The target is a DUF4258 domain-containing protein from Micrococcales.

Target sequence: MPIEWTTSAGKHKVPREDVLYAIANATGSEELQGHPGETTTVYVGHPHGQTDRYIEVIVAVRPPATLTIFHAMPLTDLYRHLI

Starting minibinder sequence: DAAFELSDDALELLILLMNRYREARRAARGRRGGRRRHRVSLRNARRLMRRFGEVFLNALRAQLRASRDDPEARRYLRRLLREFERIYRDAMRA

The two are predicted to dock like this:
Amino acid sequence: MPIEWTTSAGKHKVPREDVLYAIANATGSEELQGHPGETTTVYVGHPHGQTDRYIEVIVAVRPPATLTIFHAMPLTDLYRHLI
Amino acid sequence: DAAFELSDDALELLILLMNRYREARRAARGRRGGRRRHRVSLRNARRLMRRFGEVFLNALRAQLRASRDDPEARRYLRRLLREFERIYRDAMRA
């Protein structure tokens, strides 16, 4: 299973390893409106250990084995409640 | 199926999820600190496992099928699949 990274996921230059860390260690998440047949979720978490910074990451999961990351950037006020 | 084989990024995420779940589970068993705090952490770890578990199980099974000619890779993948299946079943029981 490749993780698909859209062009928009790279726009803010968040390293991919930081994105993966933040997903796996998310402090909060929220399901978003998405395309039929997939589940789209925003995750908020630290980009690595030993930091107070947060990032927001949006992931779409489509069965049987497709995972797309299309948004990753420093935390905005829109998702601050997910800390 | 080659389209579902794990990439390096996907394998990294899988391992991070497993490690997070193990840590949250240990904390929730009350070995240290307040159990209420660790229960909330286990809740998040379970939610992540429920979100990603099926796609990673499908990917691991596909990787095994694609690795028939590589015994070393198959041993690693079988152990990883067994461990992930155990964690996923535990996460789904609540």

Every structure and outcome here is a computed prediction, and no binding has been measured.

## Step 1: Ala3 and Glu54

Changing the binder's alanine 3 to leucine and glutamate 54 to tyrosine gives a design that is inferior by the score. Ala3, in the opening loop, only grazes target Met1 and Pro2, and leucine finds no lasting partner. Tyr54 on helix 2 stays peripheral, while binder Asn58 stops packing against target Pro64. The extra bulk seems to add nothing useful, and the starting design remains the parent sequence.

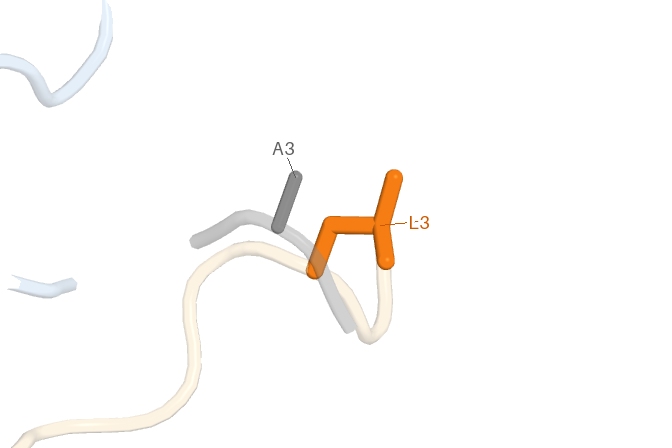
Alanine 3 to leucine, old side chain gray and new orange; target residues, blue in the close-ups, are too distant to appear here. Only one of the repeated predictions is pictured each time, with dashes for its possible hydrogen bonds; a bond that most other predictions lack is treated as absent in the text.

## Step 2: Leu13 and Val55

With leucine 13 to phenylalanine and valine 55 to threonine, the binder is less likely to bind, by the model. On helix 1, Phe13 keeps the leucine's contacts with target Ile3 and Ile23 and adds Leu20 and Ala24. On helix 2, Thr55 retains target Ala65 but loses Val61 and Pro64, perhaps because a hydroxyl suits this nonpolar patch poorly. Neither edit is kept.

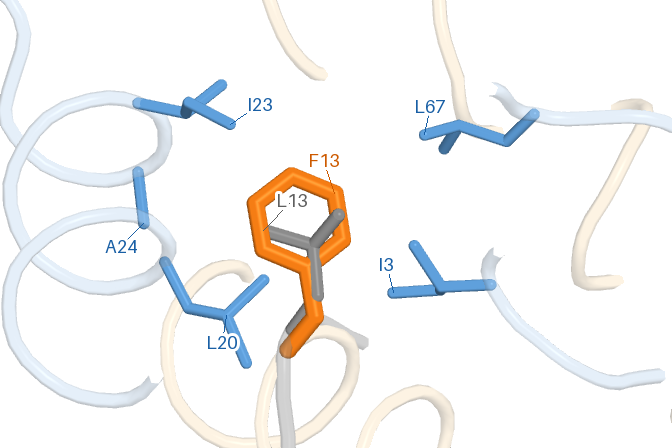
Leucine 13 to phenylalanine, with target Ile3, Leu20, Ile23 and Ala24.

## Step 3: Leu13 and Val55

Leucine 13 to methionine, paired with valine 55 to isoleucine, is inferior by the score. Both side chains reach further: Met13 adds target Leu20 and Leu67, and Ile55 adds target Met1 and Leu67. However, binder Phe52 loses target Val59, and binder Arg51 loses target Thr39. The longer residues may crowd their neighbors out of place. The parent sequence stays.

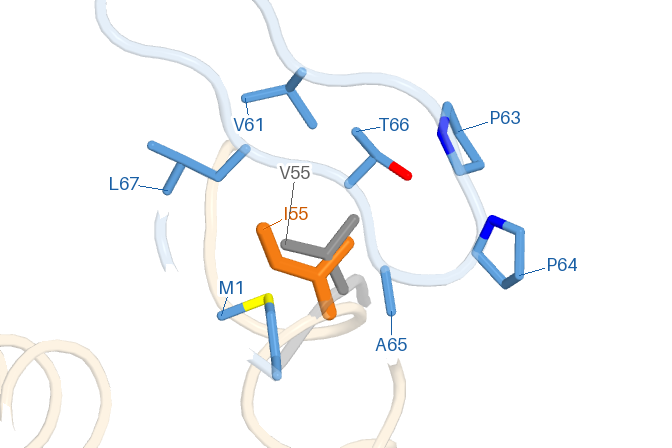
Valine 55 to isoleucine, with target Met1, Val61, Pro64, Ala65 and Leu67.

## Step 4: Ser7 and Leu16

The edits serine 7 to valine and leucine 16 to isoleucine make binding less likely, by the model. Ser7 hydrogen bonds to the backbone of target Met1; valine has no steady contact, and the backbone bonds from binder Phe4 and Glu5 to Met1 also vanish. Leu16 lies across target Leu20, Tyr21 and Ala24, whereas isoleucine, branching nearer the backbone, reaches only Ala24. Either loss could matter, and both edits are dropped.

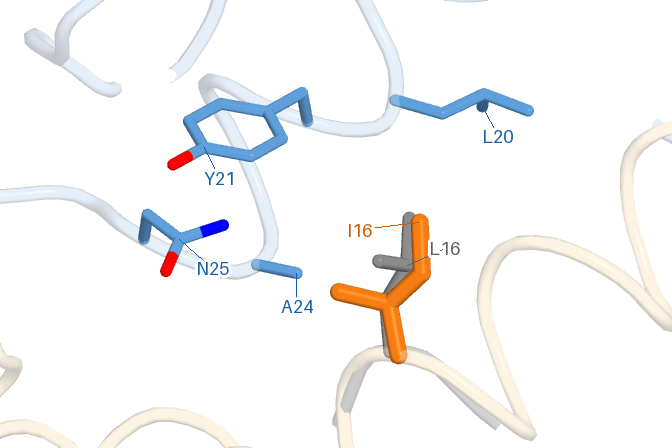
Leucine 16 to isoleucine, with target Leu20, Tyr21, Ala24 and Asn25.

## Step 5: Leu13 and Ala59

By the score, leucine 13 to phenylalanine with alanine 59 to lysine is inferior. This time Phe13 trades target Ile3 for Leu20, Ala24 and Leu67. Lys59 replaces the alanine's packing on target Met1 with hydrogen bonds to the backbone of Met1, Pro2 and Ala65. Binder Phe4, Ser7 and Ala10 all lose interactions with Met1, suggesting that the new bonds do not compensate for a disturbed target N-terminus. The parent sequence is unchanged.

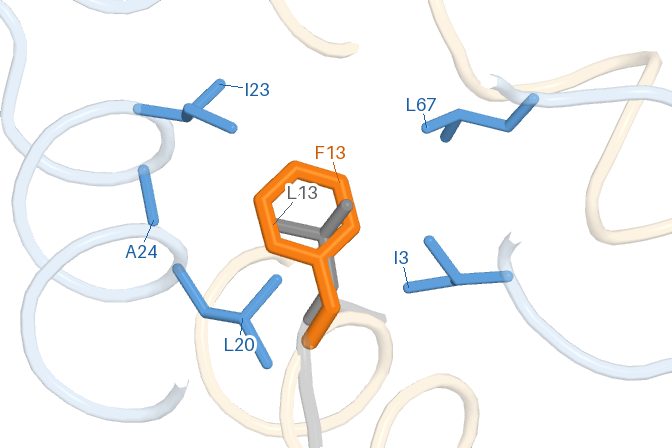
Leucine 13 to phenylalanine, with target Leu20, Ile23, Ala24 and Leu67.

## Step 6: Leu13 and Phe52

Taking leucine 13 to lysine and phenylalanine 52 to tyrosine leaves the binder far less likely to bind, by the model, which cannot place it reliably. In the parent sequence, Phe52 sits among target Ile23, Tyr43, Val59, Val61 and Leu67, and Leu13 also touches Ile23. Burying a charge and a hydroxyl in this greasy region is probably costly, though their effects cannot be separated. The pair is discarded.

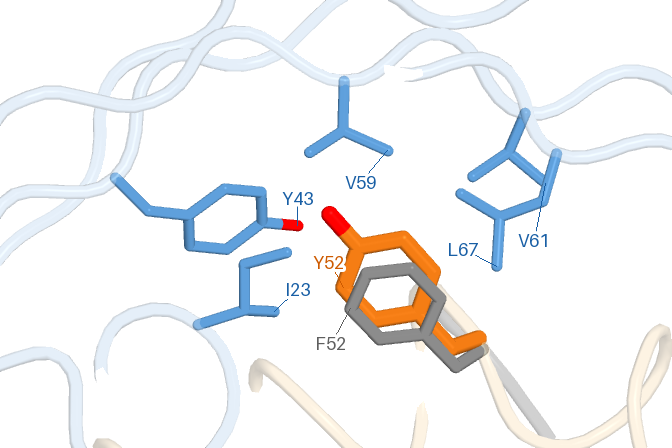
Phenylalanine 52 to tyrosine, overlaid on the parent sequence's pose, with target Ile23, Tyr43, Val59, Val61 and Leu67.

## Step 7: Phe52 and Glu54

Phenylalanine 52 to glutamine plus glutamate 54 to leucine is far inferior by the score, again with no trustworthy arrangement of the complex. Glu54 only brushes target Pro64, so the likelier cause is replacing a well-packed aromatic ring with a polar amide in the target's hydrophobic pocket. Neither edit goes forward.

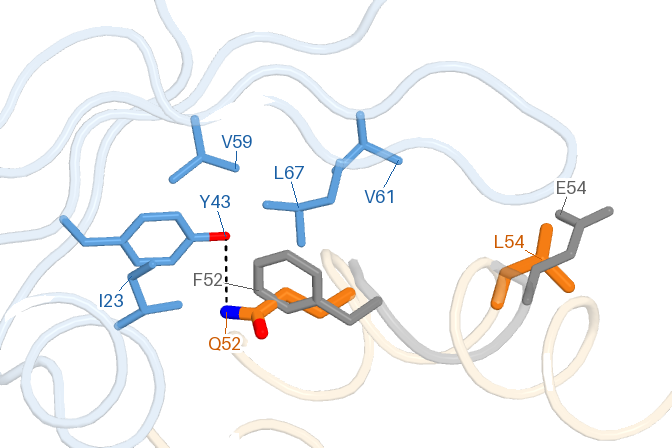
Phenylalanine 52 to glutamine and glutamate 54 to leucine, with target Ile23, Tyr43, Val59, Val61 and Leu67.

## Step 8: Leu17 and Asn58

A binder carrying leucine 17 to tyrosine and asparagine 58 to phenylalanine is less likely to bind, by the model. Tyr17 touches only target Ala24, as leucine does. Phe58 packs against target Pro64 and Ala65 but cannot make the asparagine's hydrogen bond to the Pro64 backbone. Binder Asp9 also loses its salt bridge to target Arg16. Added aromatic surface apparently fails to offset these polar losses, and the parent sequence stands.

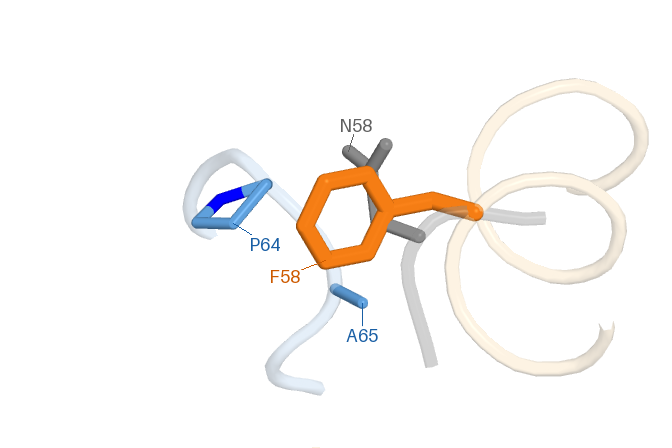
Asparagine 58 to phenylalanine, with target Pro64 and Ala65.

## Step 9: Asn58 and Ala59

Asparagine 58 to serine together with alanine 59 to valine proves far inferior by the score. Serine seems too short to hydrogen bond to target Pro64 and hardly reaches it. Val59 keeps target Met1 and adds Ala65, but binder Val55 slips off target Val61. This end of helix 2 may need a close, specific fit, and the edits are set aside.

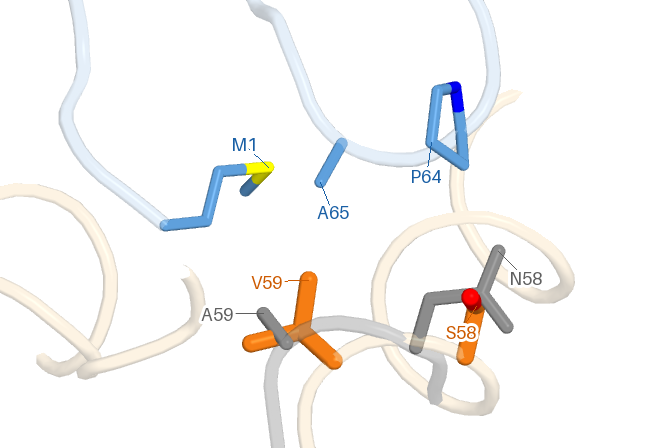
Alanine 59 to valine and asparagine 58 to serine, with target Met1, Pro64 and Ala65.

## Step 10: Leu48 and Phe56

After the edits leucine 48 to valine and phenylalanine 56 to arginine, binding is much less likely, by the model. Leu48 rests on target Ala24 and Tyr43, which the shorter valine only skims. Phe56 covers target Met1 and Leu67, while arginine brings a charge to that nonpolar surface and makes little contact. The opening loop's backbone bonds to Met1 go too. The parent sequence is retained.

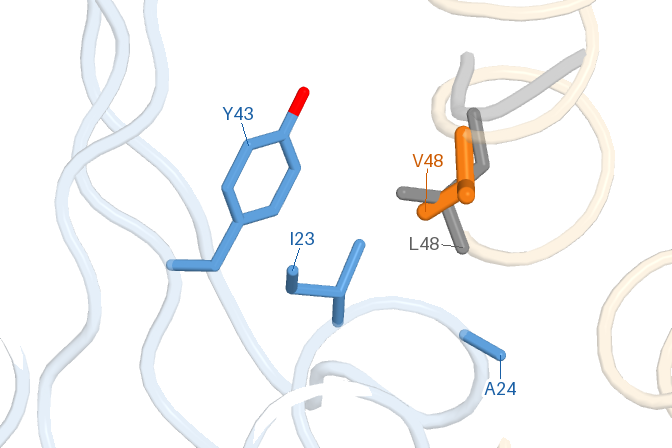
Leucine 48 to valine, with target Ile23, Ala24 and Tyr43.

## Step 11: Leu16 and Ala59

Combining leucine 16 to isoleucine with alanine 59 to phenylalanine is markedly inferior by the score. As in step 4, Ile16 gives up target Leu20 and Tyr21. Phe59 meets target Pro2 instead of Met1, and binder residues 4, 5 and 7 lose their backbone bonds to Met1. The ring may be too large for the space beside the target's N-terminus. Both edits are left behind.

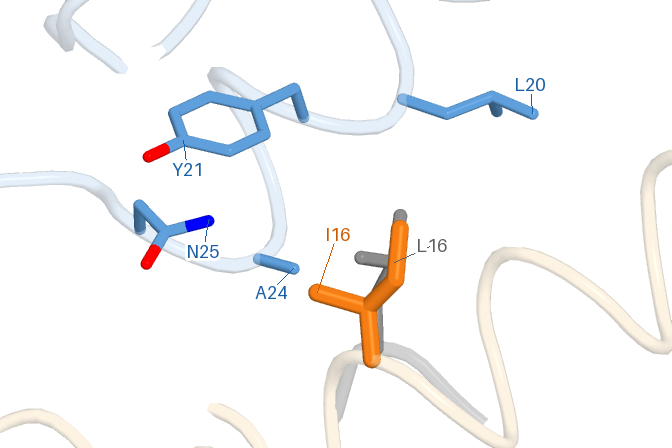
Leucine 16 to isoleucine, with target Leu20, Tyr21, Ala24 and Asn25.

## Step 12: Glu12 and Arg47

With glutamate 12 to arginine and arginine 47 to lysine, the design is more likely to bind, by the model. Arg12 packs on target Leu20 as glutamate does, but its positive charge may better suit nearby target Glu17, although no salt bridge appears. Lys47 hydrogen bonds to target Ser29, which arginine scarcely reaches. Binder Leu13 gains target Leu20, and binder Arg51 gains target Val61. Either edit could be responsible, and both enter the new parent sequence.

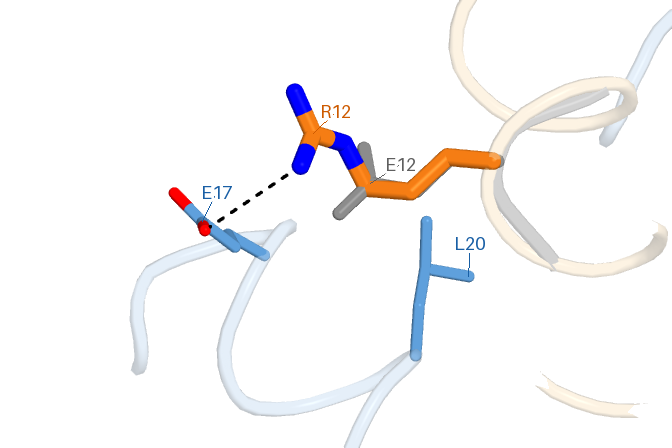
Glutamate 12 to arginine, with target Glu17 and Leu20.

## Step 13: Arg12 and His38

Arginine 12 to histidine and histidine 38 to leucine yield a binder that is inferior by the score. His12 touches target Glu17 as well as Leu20, but is probably mostly uncharged. Position 38, in the loop between the helices, has no persistent contact either way. Further off, binder Lys47 loses its bond to target Ser29, and binder Arg51 its salt bridge to target Glu31. The step 12 design remains the parent sequence.

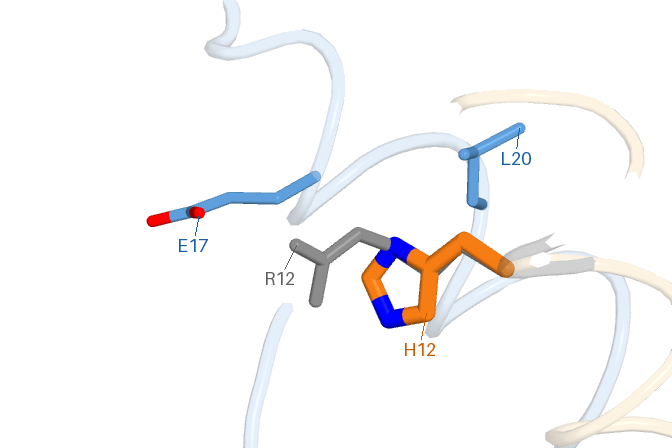
Arginine 12 to histidine, with target Glu17 and Leu20.

## Step 14: Ala10 and Asn58

By the model, alanine 10 to methionine with asparagine 58 to isoleucine makes the binder far less likely to bind. Met10 extends beyond target Ile3 to Met1 and Pro2, possibly crowding them, since binder Ser7 loses its backbone bond to Met1. Ile58 packs on target Pro64 and Ala65 but, like the other replacements for Asn58, forfeits the hydrogen bond. Neither edit is adopted.

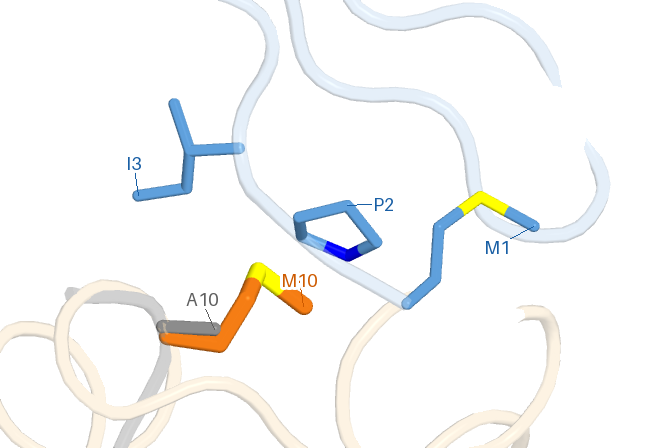
Alanine 10 to methionine, with target Met1, Pro2 and Ile3.

## Step 15: Val40 and Phe56

The pair valine 40 to alanine and phenylalanine 56 to leucine comes out inferior by the score. Loop position 40 has no stable target contact before or after. Leu56 loses target Leu67 and only grazes Met1, and binder Val55 comes away from target Pro64. Thinner packing may contribute, but so could an effect of Ala40 on the binder's own loop. The parent sequence holds.

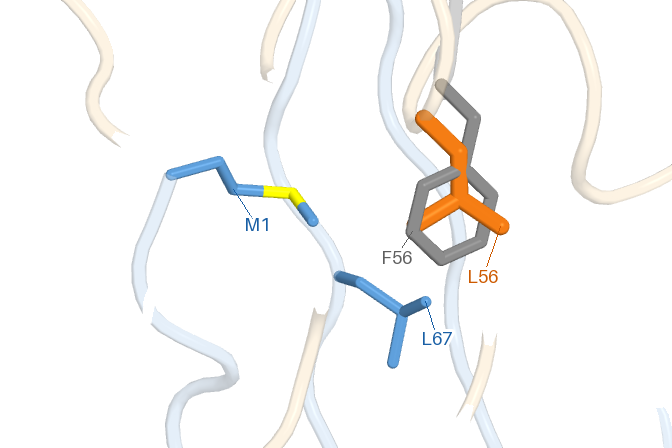
Phenylalanine 56 to leucine, with target Met1 and Leu67.

## Step 16: Arg51 and Phe56

Arginine 51 to threonine with phenylalanine 56 to leucine is about as likely to bind as the parent sequence, by the model. Thr51 keeps target Val61 but loses Thr39 and the Glu31 salt bridge, and Leu56 has no lasting contact. Binder Leu48 picks up target Ile23. The contacts do not explain this tolerance, which cautions against blaming Leu56 alone for step 15. The edits are not kept.

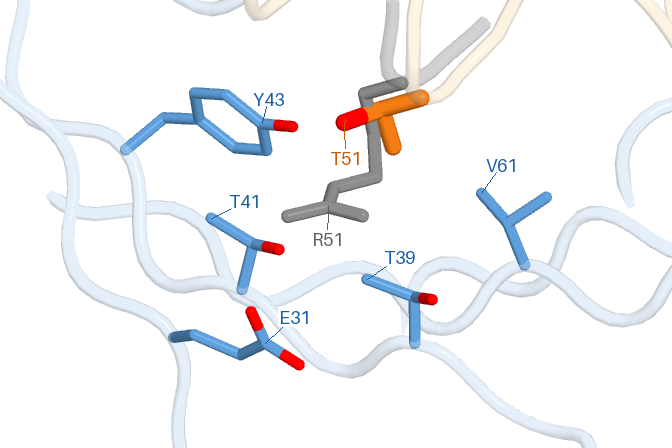
Arginine 51 to threonine, with target Glu31, Thr39, Thr41, Tyr43 and Val61.

## Step 17: Ser7 and Tyr21

Editing the binder's serine 7 to aspartate and tyrosine 21 to phenylalanine gives a design that is superior by the score. Asp7 preserves the backbone bond to target Met1, packs on Pro2 and hydrogen bonds to the backbone of Ile3, where a carboxylate can accept an amide hydrogen. Binder Asp9 adds packing on target Trp5. Binder position 21 has no steady target contact, so Asp7 is the more visible explanation, though it is not tested alone. Both edits join the parent sequence.

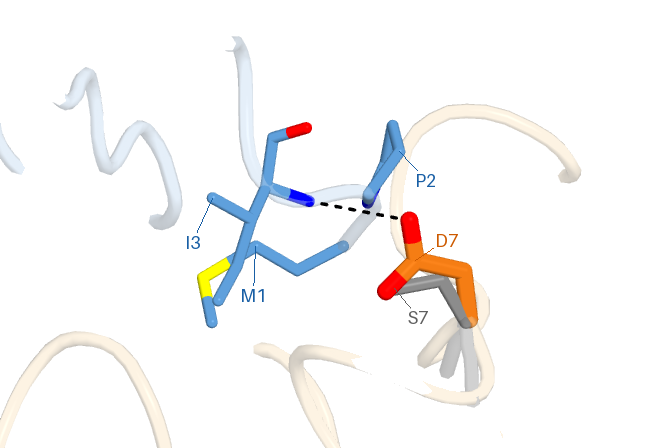
Serine 7 to aspartate, with target Met1, Pro2 and Ile3.

## Step 18: Glu5 and Asp9

Glutamate 5 to alanine and aspartate 9 to glutamate leave the score essentially level. Position 5 bonds to target Met1 through its backbone, which alanine still does. Glu9 loses packing on target Ile3 and Leu20 but keeps the Trp5 hydrogen bond and Arg16 salt bridge, suggesting that either acid can serve. The parent sequence stays as it is.

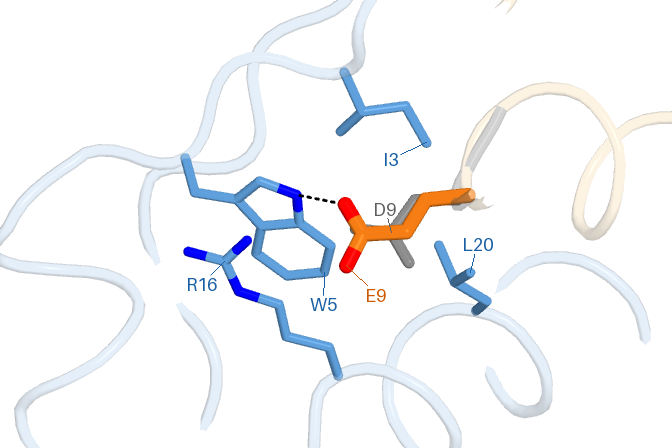
Aspartate 9 to glutamate, with target Ile3, Trp5, Arg16 and Leu20.

## The final design and what the predictions favor

The best design comes from step 17 and carries Asp7, Arg12, Phe21 and Lys47. It is far superior to the start by the score, with a confidently predicted interface.

Final sequence: DAAFELDDDALRLLILLMNRFREARRAARGRRGGRRRHRVSLRNARKLMRRFGEVFLNALRAQLRASRDDPEARRYLRRLLREFERIYRDAMRA

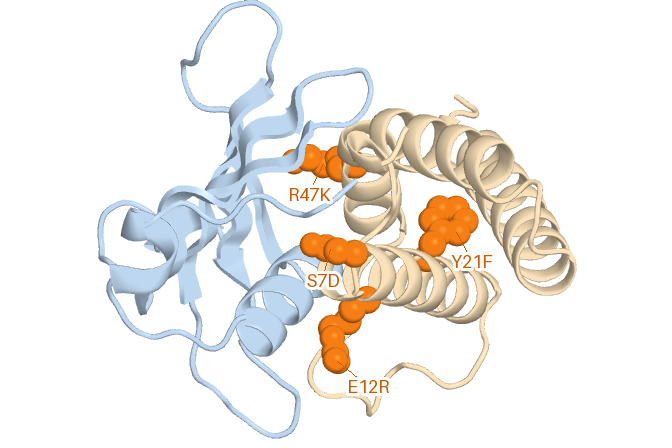
The final complex, with the target pale blue, the binder pale orange and side chains that differ from the start as orange spheres.

The predictions favor a closely fitted hydrophobic core, although paired edits make individual contributions uncertain. Binder Phe52 fills the pocket of target Ile23, Tyr43, Val59, Val61 and Leu67. Around it, binder leucines 13, 16 and 48 cover the target helix from Leu20 to Ala24, and Val55 meets target Val61, Pro64 and Ala65. Small alanines at binder positions 10 and 59 leave room for the target's N-terminus, which the opening loop holds through backbone hydrogen bonds.

At the rim, the model prefers polar binder residues with matching partners: Asp7 for the target's Ile3 backbone, an acid at 9 for target Trp5 and Arg16, Arg12 near target Glu17, Lys47 for target Ser29, and Asn58 for the target's Pro64 backbone. Binder Glu5, Arg51 and Phe56 appear more negotiable, at least in the combinations tried.

The predictions argue against polar or charged groups in the core, shorter or beta-branched substitutes for the leucines, trading away the Asn58 hydrogen bond, and added bulk beside target Met1. Larger side chains often touch more of this target while the design as a whole becomes less likely to bind, by the model.